# Minibinder design against a FAS1-like dehydratase domain-containing protein

Target sequence: MTVITEELNNHVGAELPPFEFEISRGDLKKYAVATGQRLERYLNGDEAPLLYLFAAMMPVLPLDRLLPDGRQPDSGLMPPLPLNRIMAGGSEYQIHRKVYVGDVLVCRQKLVEVFEKSGSEGPLLFLIFENRFETRDGEPVVTERLTRIAR

Starting binder: GSEQRTTITLDYTGPDGRRYRARLRAVTREDGTVRITGEARDLDGDDDDDSVVPLDPSDVAFIIYTFRYFLRLR

The two are predicted to dock like this:
């Protein structure tokens, strides 16, 4: 029995509205200290370390709106699923250029693939999301492919 | 193949008041792609509770940024 329905497949290609943001020196310096970066270009707020982009796109929420372990709630791109346990499957990054203070980027988030695999305790549903960070002119900066696994 | 590996770990108190350990592992492959995995462990959820939960790397980065910088660094 497959857990992938026509309704689920119809969600492939869904996108969130694009999000624009600017790389600020103050935020870069705070992030670098918080994450233990040691290189002067990060500590001085001149360049963004890779994962800064993914933290910067997160909404600012009060503690009582976060999940119990401190995670952000779901972004709304996850389709309704017949399986209740969602876990992270890791991420892959294509880095097209470095990101510097003053850069203005647009992030486009999309569900790009859904597929099923057989697991030892039943089917596993894989969802692949793509977060594209681009300049305003559409030139690629960083592409993230994020895997979620449902069971 | 020569891979570069990096691990970042943070212990923190979550909004629920429980203790967690967030960990982020990165591997840079020869073709320049970076594979990153994240996880959290509930440190108060003892008793063989294999409570390591895989997290998106962005969630780990957000947790480290939020709980180390804005609430308490150290």
């Amino acid at each position: 029995m497959t857990v992938i329905t026509e309704e689920l497949n119809n969600h492939v290609g869904a996108e969130l509205p694009p999000f624009e943001f600017e790389i600020s020196r103050g935020d870069l310096k705070k992030y670098a200290v918080a994450t233990g970066q040691r290189l002067e270009r990060y500590l001085n707020g001149d360049e963004a370390p890779l994962l800064y982009l993914f933290a910067a796109m997160m909404p600012v929420l009060p503690l009582d709106r976060l999940l119990p372990d401190g995670r952000q709630p779901d972004s709304g791109l996850m389709p309704p699923l017949p399986l209740n346990r969602i876990m992270a499957g890791g991420s892959e990054y294509q880095i097209h250029r470095k990101v510097y203070v003053g850069d203005v980027l647009v992030c486009r988030q999309k569900l790009v693939e859904v597929f099923e695999k057989s697991g030892s305790e039943g089917p596993l549903l894989f969802l692949i999301f793509e977060n594209r960070f681009e300049t305003r002119d559409g030139e690629p900066v960083v592409t993230e492919r994020l895997t979620r696994i449902a069971r | 193949g020569s891979e570069q590996r990096t691990t970042i770990t943070l212990d923190y108190t979550g909004p629920d008041g429980r203790r967690y350990r967030a960990r982020l592992r990165a591997v840079t492959r020869e073709d320049g792609t970076v594979r990153i995995t994240g996880e959290a462990r509930d440190l108060d959820g003892d008793d063989d509770d294999d409570s390591v939960v895989p997290l998106d790397p962005s969630d780990v980065a957000f947790i480290i940024y939020t709980f180390r910088y804005f609430l308490r660094l150290r």

All structures and binding outcomes here were computed, not measured.

## 1. L55F+I63L

Binder L55, on strand 4, lay against target R71, and I63, on the binder's helix, touched target G70. For the L55F+I63L variant, expected binding was on par with the starting design's, so that design remained the parent. F55 still met R71, while L63 had no stable partner. The modest contact with G70 appeared dispensable in this pairing.

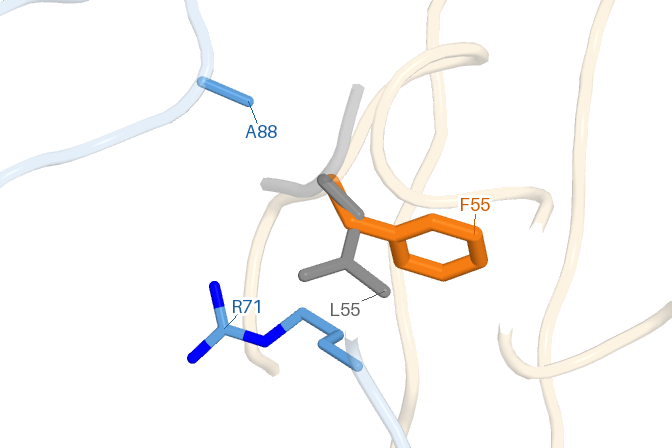
L55F with target R71 and A88, showing the old side chain in gray, the new one in orange and target residues in blue. These views use one predicted model apiece and draw its polar contacts as dashes; some don't hold up in repeat predictions, and the text doesn't count them.

## 2. I36A+Y65F

Binder I36, on strand 3, touched target L51 and Y93 and shared a backbone hydrogen bond with S91. On the binder's helix, Y65 rested against target K30, Y31 and A55. The predictions made I36A+Y65F a winner for binding by a wide margin, and it became the parent.

A36 kept the backbone bond but gave up the packing, and F65 kept the tyrosine's partners. A smaller side chain may have eased the strand pairing, or losing the hydroxyl may have made the ring cheaper to bury. This step could not separate the two.

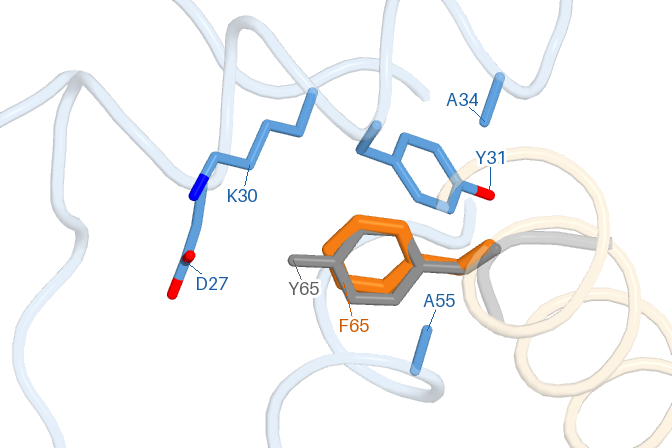
Y65F among target D27, K30, Y31, A34 and A55.

## 3. Y69D

In the parent, helix residue Y69 leaned on target K30 and hydrogen-bonded to it. Under Y69D, predicted affinity went down, and the change was dropped. Although opposite in charge to the lysine, D69 made no lasting target contact, and packing shifted elsewhere along the helix. Aspartate was probably too short to replace the ring against K30.

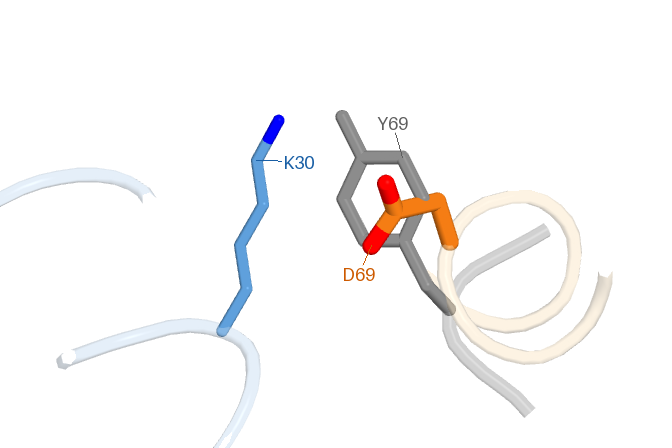
Y69D and target K30.

## 4. F62Y

Binder F62, on the helix, sat among target M58, L66 and Q72. In summary, F62Y moved predicted binding in neither direction, and the parent stayed. Y62 held the same neighbors and added a hydrogen bond to Q72. That bond may only have repaid the cost of taking the hydroxyl out of water.

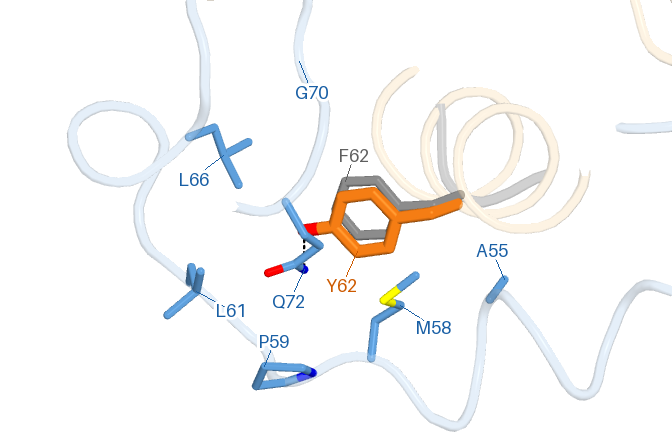
F62Y with surrounding target residues, including M58, L66 and Q72.

## 5. A36K+P54R+F62M+I63T

Binder A36 paired with the backbone of target S91, and P54, on strand 4, touched target A88. Helix residues F62 and I63 together covered target M58, L66, Q72 and G70. For this variant, expected binding was far weaker than the parent's, and it was discarded.

The binder could not be placed reliably, leaving no contacts to interpret. Crowding by long, charged side chains was one possible cause, but no single change could be blamed.

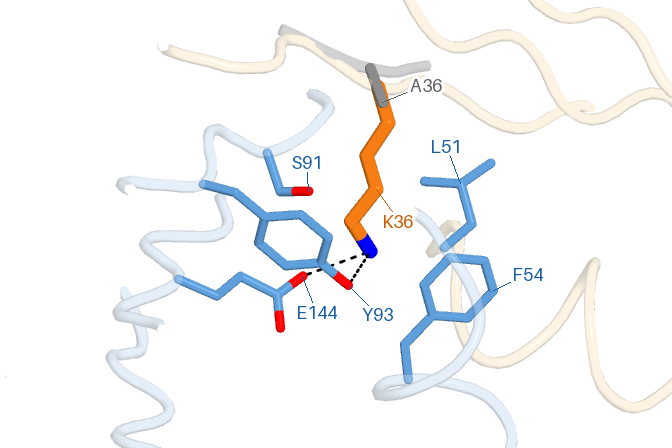
A36K with target L51, F54, S91, Y93 and E144.

## 6. L24N+D56V+Y69T+R72Y

Binder L24, on strand 2, touched target L51, while loop residue D56 met target L146 and formed a salt bridge with R148. On the helix, Y69 bonded to target K30 and R72 grazed target V33. The combination was a predicted loser for binding and was not kept.

N24 still reached L51, and V56 touched target A88 and R148 without the salt bridge. T69 touched K30 without a hydrogen bond, and Y72 found no regular partner. Binder F65 also lost target K30, and R68 lost its bond to target A34. The missing polar interactions plausibly added up.

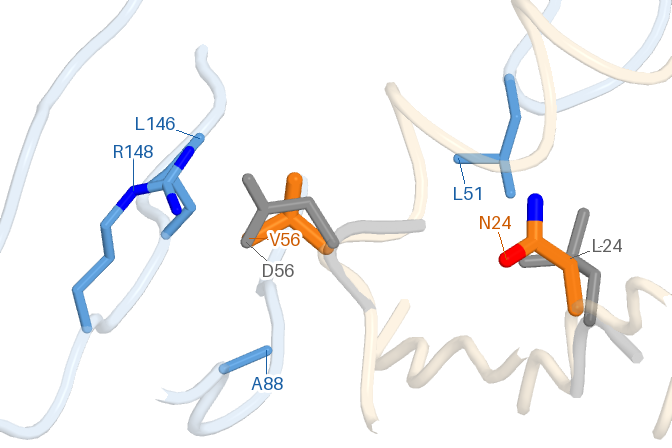
D56V and L24N with target L51, A88, L146 and R148.

## 7. R29M+D56V+D59P+I64V

Binder R29, on strand 2, and D56 formed salt bridges with target E92 and R148, respectively. Helix residues D59 and I64 touched target R71 and T35. Under these changes, modelled affinity fell sharply, so the parent stood. No dependable binding arrangement emerged. Removing both bridges could have contributed, as could a proline disturbing the early part of the helix.

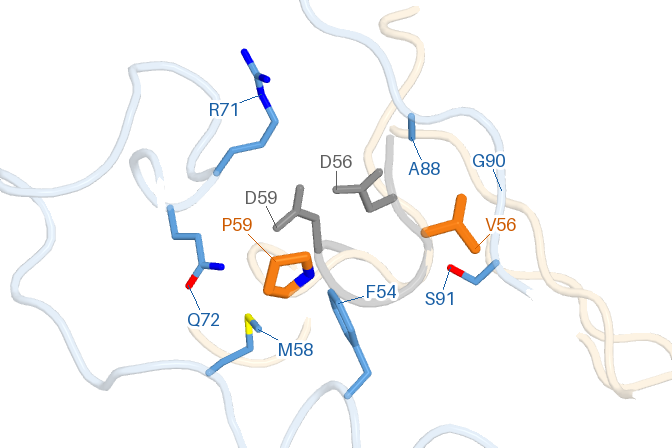
D56V and D59P with target residues including F54, R71 and A88.

## 8. I63H

Binder I63 rested on G70, in a target loop. In short, predicted binding moved downward with I63H, and isoleucine was retained. H63 touched target G70 and R71 and hydrogen-bonded to the G70 backbone. Nearby, binder A61 gained target A55, while F65 lost target K30. Partly burying a polar ring may have cost more than the new bond returned.

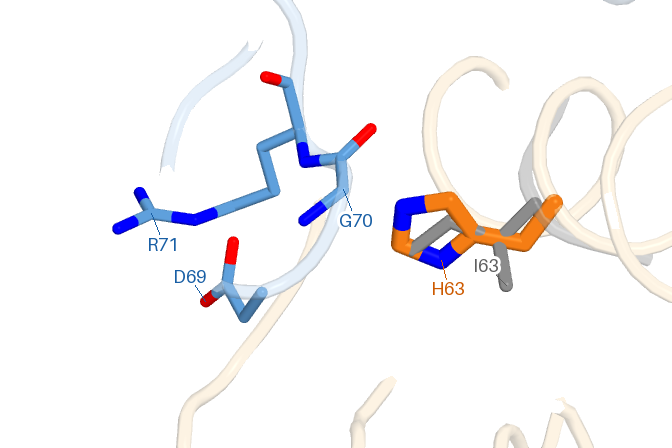
I63H beside target D69, G70 and R71.

## 9. F62A+I63E

Binder F62 nestled against target M58, L66 and Q72, next to I63 on target G70. For F62A+I63E, binding was expected to be much weaker than the parent's, and neither change was kept.

A62 still touched M58 and Q72 but not L66, which binder F67 picked up. E63 brought a negative charge close to target D69. Both the space vacated by the ring and the repulsion between acids were likely penalties.

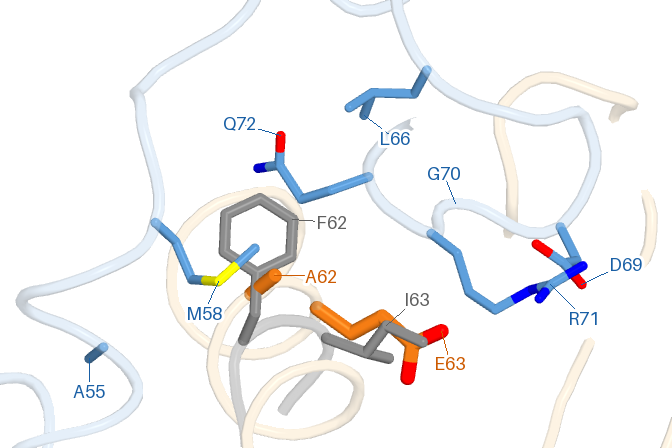
F62A and I63E with target residues including M58, L66, D69 and Q72.

## 10. L24D

Binder L24 made a leucine-to-leucine contact with target L51. L24D came out as a heavy loser for predicted binding and was rejected. D24 only brushed L51, and new contacts from binder F67 and F70 to target L66 and V60 did not compensate. A carboxylate is costly to strip of water, which probably made it a poor match for this nonpolar spot.

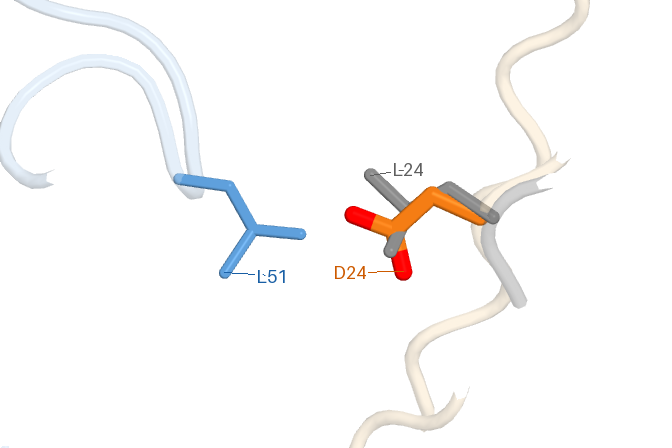
L24D and target L51.

## 11. S58F+R68D

On the binder's helix, S58 touched target F54, while R68 lay against target A34 and bonded to its backbone. Under S58F+R68D, computed affinity dropped steeply, leaving the parent in place.

F58 reached target F54, M57 and M58, and D68 formed a salt bridge with target K30. However, binder D56, P57 and I63 lost their packing against target L146, S91 and G70, respectively. The bulky ring may have displaced the start of the helix, though its effect was not isolated.

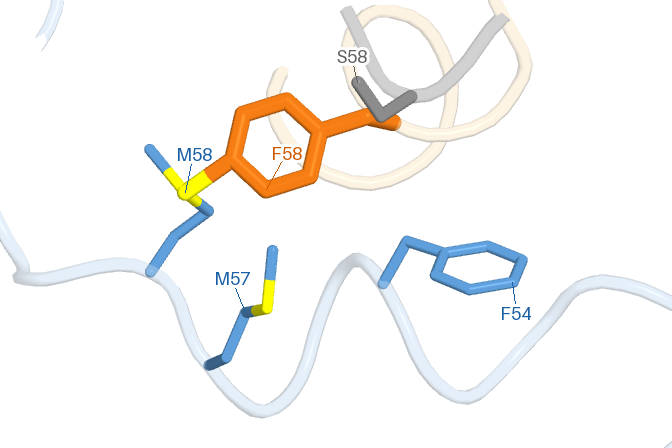
S58F with target F54, M57 and M58.

## 12. R35H

Binder R35, on strand 3, touched target G90 and hydrogen-bonded to the backbone of G89. The upshot for R35H was no real shift in predicted binding, so it was not adopted here. H35 bonded to the backbone of target S91 instead, apparently an even trade along the same strand edge.

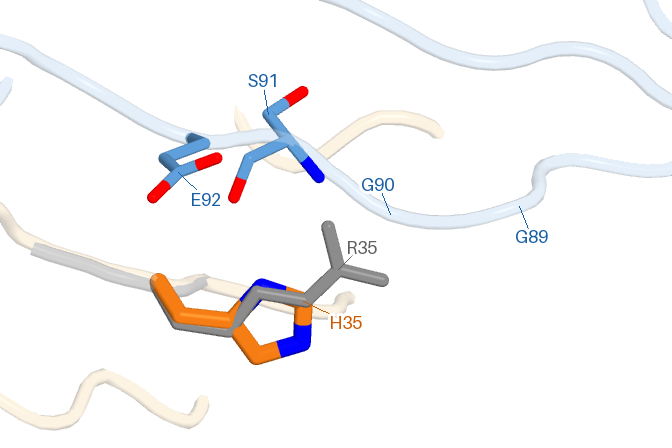
R35H alongside target G89, G90, S91 and E92.

## 13. P15D+R35N

Binder loop residue P15 sat against target L66 and G70, and R35 engaged target G89 and G90. For the P15D+R35N variant, expected binding fell far below the parent's, and it was set aside. Its position on the target was too uncertain to assign contacts. Replacing a rigid, nonpolar proline with an acid near target L66 and D69 offered one tentative explanation.

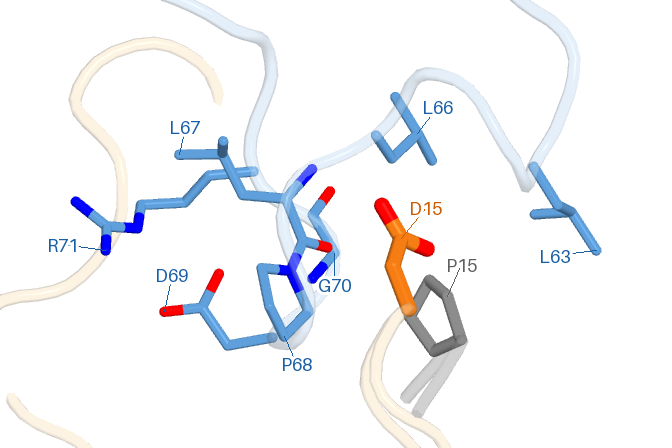
P15D, with the variant laid onto the parent's pose, near target residues including L66, D69 and G70.

## 14. G14Y+R35L+D56T+I63W

Binder G14, on strand 1, skimmed target P68, and R35 met target G89 and G90. Binder D56 engaged target L146 and R148, and I63 touched target G70. The predictions marked this set as a loser for binding by a large margin, and it went no further.

No trustworthy complex was obtained, so the cause stayed unclear. The changes removed side chains that had made polar bonds and added large rings beside a target loop, either of which might have hurt.

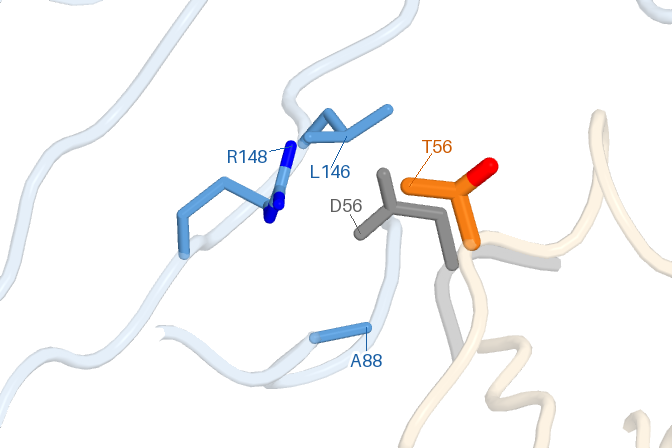
D56T with target A88, L146 and R148.

## 15. Y20R

Binder Y20, on strand 2, lay against target D69. Under Y20R, predicted affinity held steady, and the parent was unchanged. R20 kept that contact and hydrogen-bonded to the backbone of target P68, but no salt bridge to D69 appeared. The position seemed to accept either long side chain.

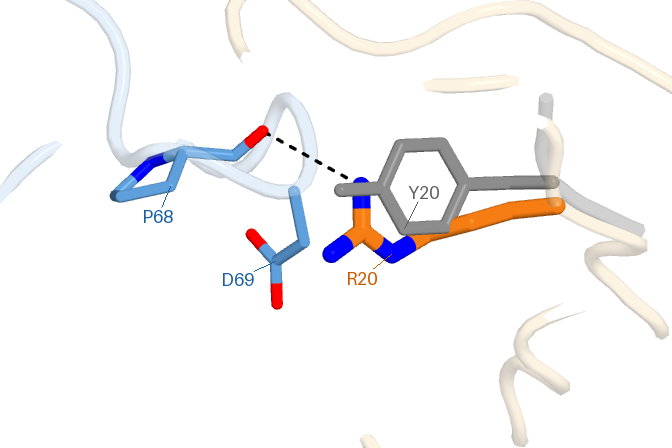
Y20R beside target P68 and D69.

## 16. A26I

Binder A26, on strand 2, had no consistent contact with the target. In summary, A26I moved predicted binding upward, and the variant became the parent. I26 reached target L51, and binder A36 gained a contact with target Y93. The larger, branched side chain probably filled spare room, extending the hydrophobic patch beside binder L24.

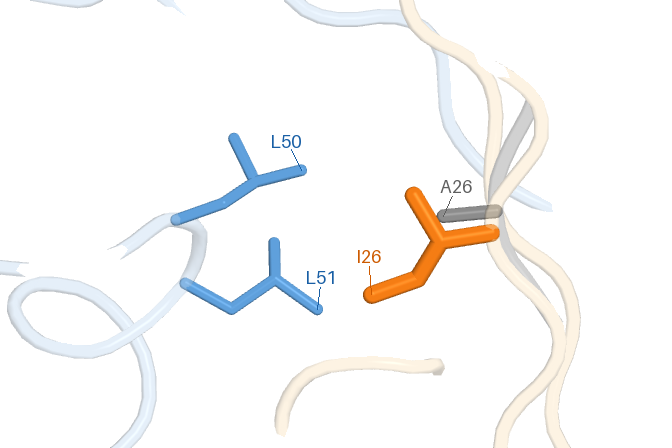
A26I with target L50 and L51.

## 17. T6E+E30P+R35H+R68F

Binder T6, on strand 1, and loop residue E30 lacked stable target contacts. In this parent, R35 formed a salt bridge with target E92, and R68 touched target A34 and bonded to its backbone. For this variant, expected binding was stronger than the parent's, and all four changes were carried forward.

E6 hydrogen-bonded to target Q37, H35 bonded to target E92 and the S91 backbone, and F68 covered target V33 and A34. P30 still had no partner. Among other shifts, binder R29 regained its bridge to E92, while A36 and I64 lost target Y93 and T35. The new bonds, the aromatic packing or a stiffer loop could each have helped; R35H alone had been neutral on an earlier parent.

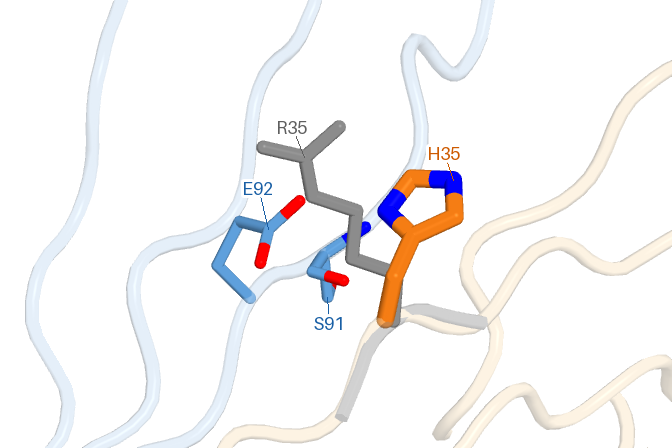
R35H with target S91 and E92.

## 18. Y20R+F62Y+I63L+F68L

Binder Y20 touched target D69, and F62 met target M58, L66 and Q72. Further along the helix, I63 touched target G70 and F68 covered target V33 and A34. This set was a predicted loser for binding, so the parent was retained.

R20, Y62 and L63 kept those partners and, in the latter two cases, added target P59 and R71, respectively. L68 reached only A34, while binder F65 lost target D27 and Y69 lost its bond to the target K30 backbone. The other three changes had appeared in neutral steps, making F68L a suspect, although their combination might also have mattered.

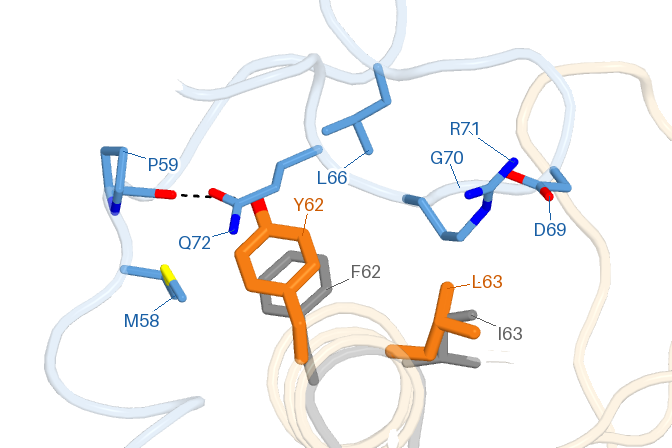
F62Y and I63L with target residues including M58, P59, G70 and R71.

## 19. F62Y+F65Y

Binder F62 contacted target M58, L66 and Q72, while F65 was surrounded by target D27, K30, Y31, A55 and A56. Under F62Y+F65Y, modelled affinity went down, and both phenylalanines stayed.

Y62 kept its packing and bonded to Q72. Y65 bonded to D27 but lost A55 and A56, and binder A61 also came away from A55. Since F62Y alone had been neutral earlier, the hydroxyl at 65 was the likelier cause, consistent with step 2.

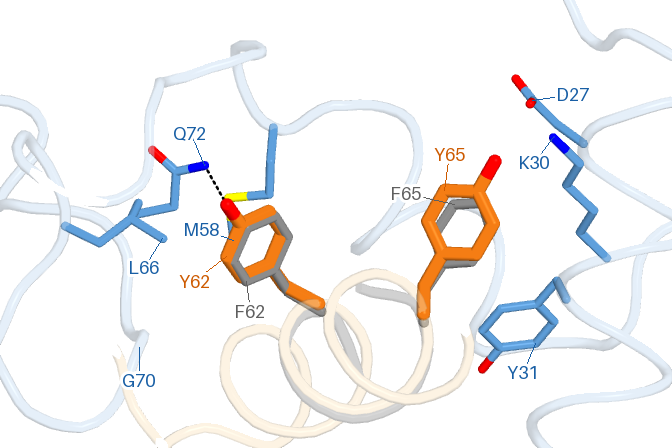
F65Y and F62Y with target residues including D27, K30, Y31 and Q72.

## What the predictions favored

The best design came from step 17 and carried T6E+A26I+E30P+R35H+I36A+Y65F+R68F. Its interface was modelled with confidence, and its predicted binding was far better than the starting binder's.

Final binder: GSEQRETITLDYTGPDGRRYRARLRIVTRPDGTVHATGEARDLDGDDDDDSVVPLDPSDVAFIIFTFFYFLRLR

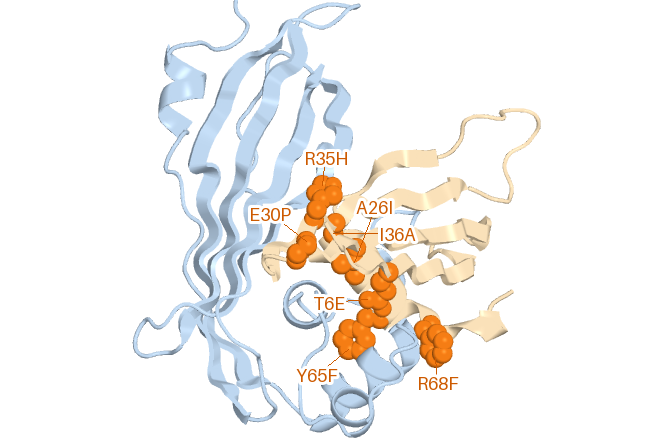
The whole final complex, with the target in pale blue, the binder in pale orange and side chains that differ from the start as orange spheres.

On the binder's sheet, the predictions favored backbone pairing of V34 and A36 with target Y93 and S91, together with aliphatic side chains at 24 and 26 against target L51. On the helix, they favored aromatic rings: phenylalanine or tyrosine at 62 against target M58 and L66, phenylalanine at 65 between target Y31 and A55, and tyrosine at 69 along target K30. Phenylalanine at 68, over target V33 and A34, had support only from combined changes. Position 63 suited an aliphatic residue beside target G70.

The favored design also held polar links from binder E6, R29 and D56 to target Q37, E92 and R148, respectively, though none was tested alone. Binder positions 20 and 35 allowed some choice among side chains able to hydrogen-bond.

The predictions argued against aspartate at binder 24 or 69 and histidine at 63. With less certainty about the individual change, they also disfavored an acid at 63, bulk at 58, removing the ring at 62 and replacing D56. An extra hydrogen bond or salt bridge did not reliably improve predicted binding, especially when existing packing was lost along with it.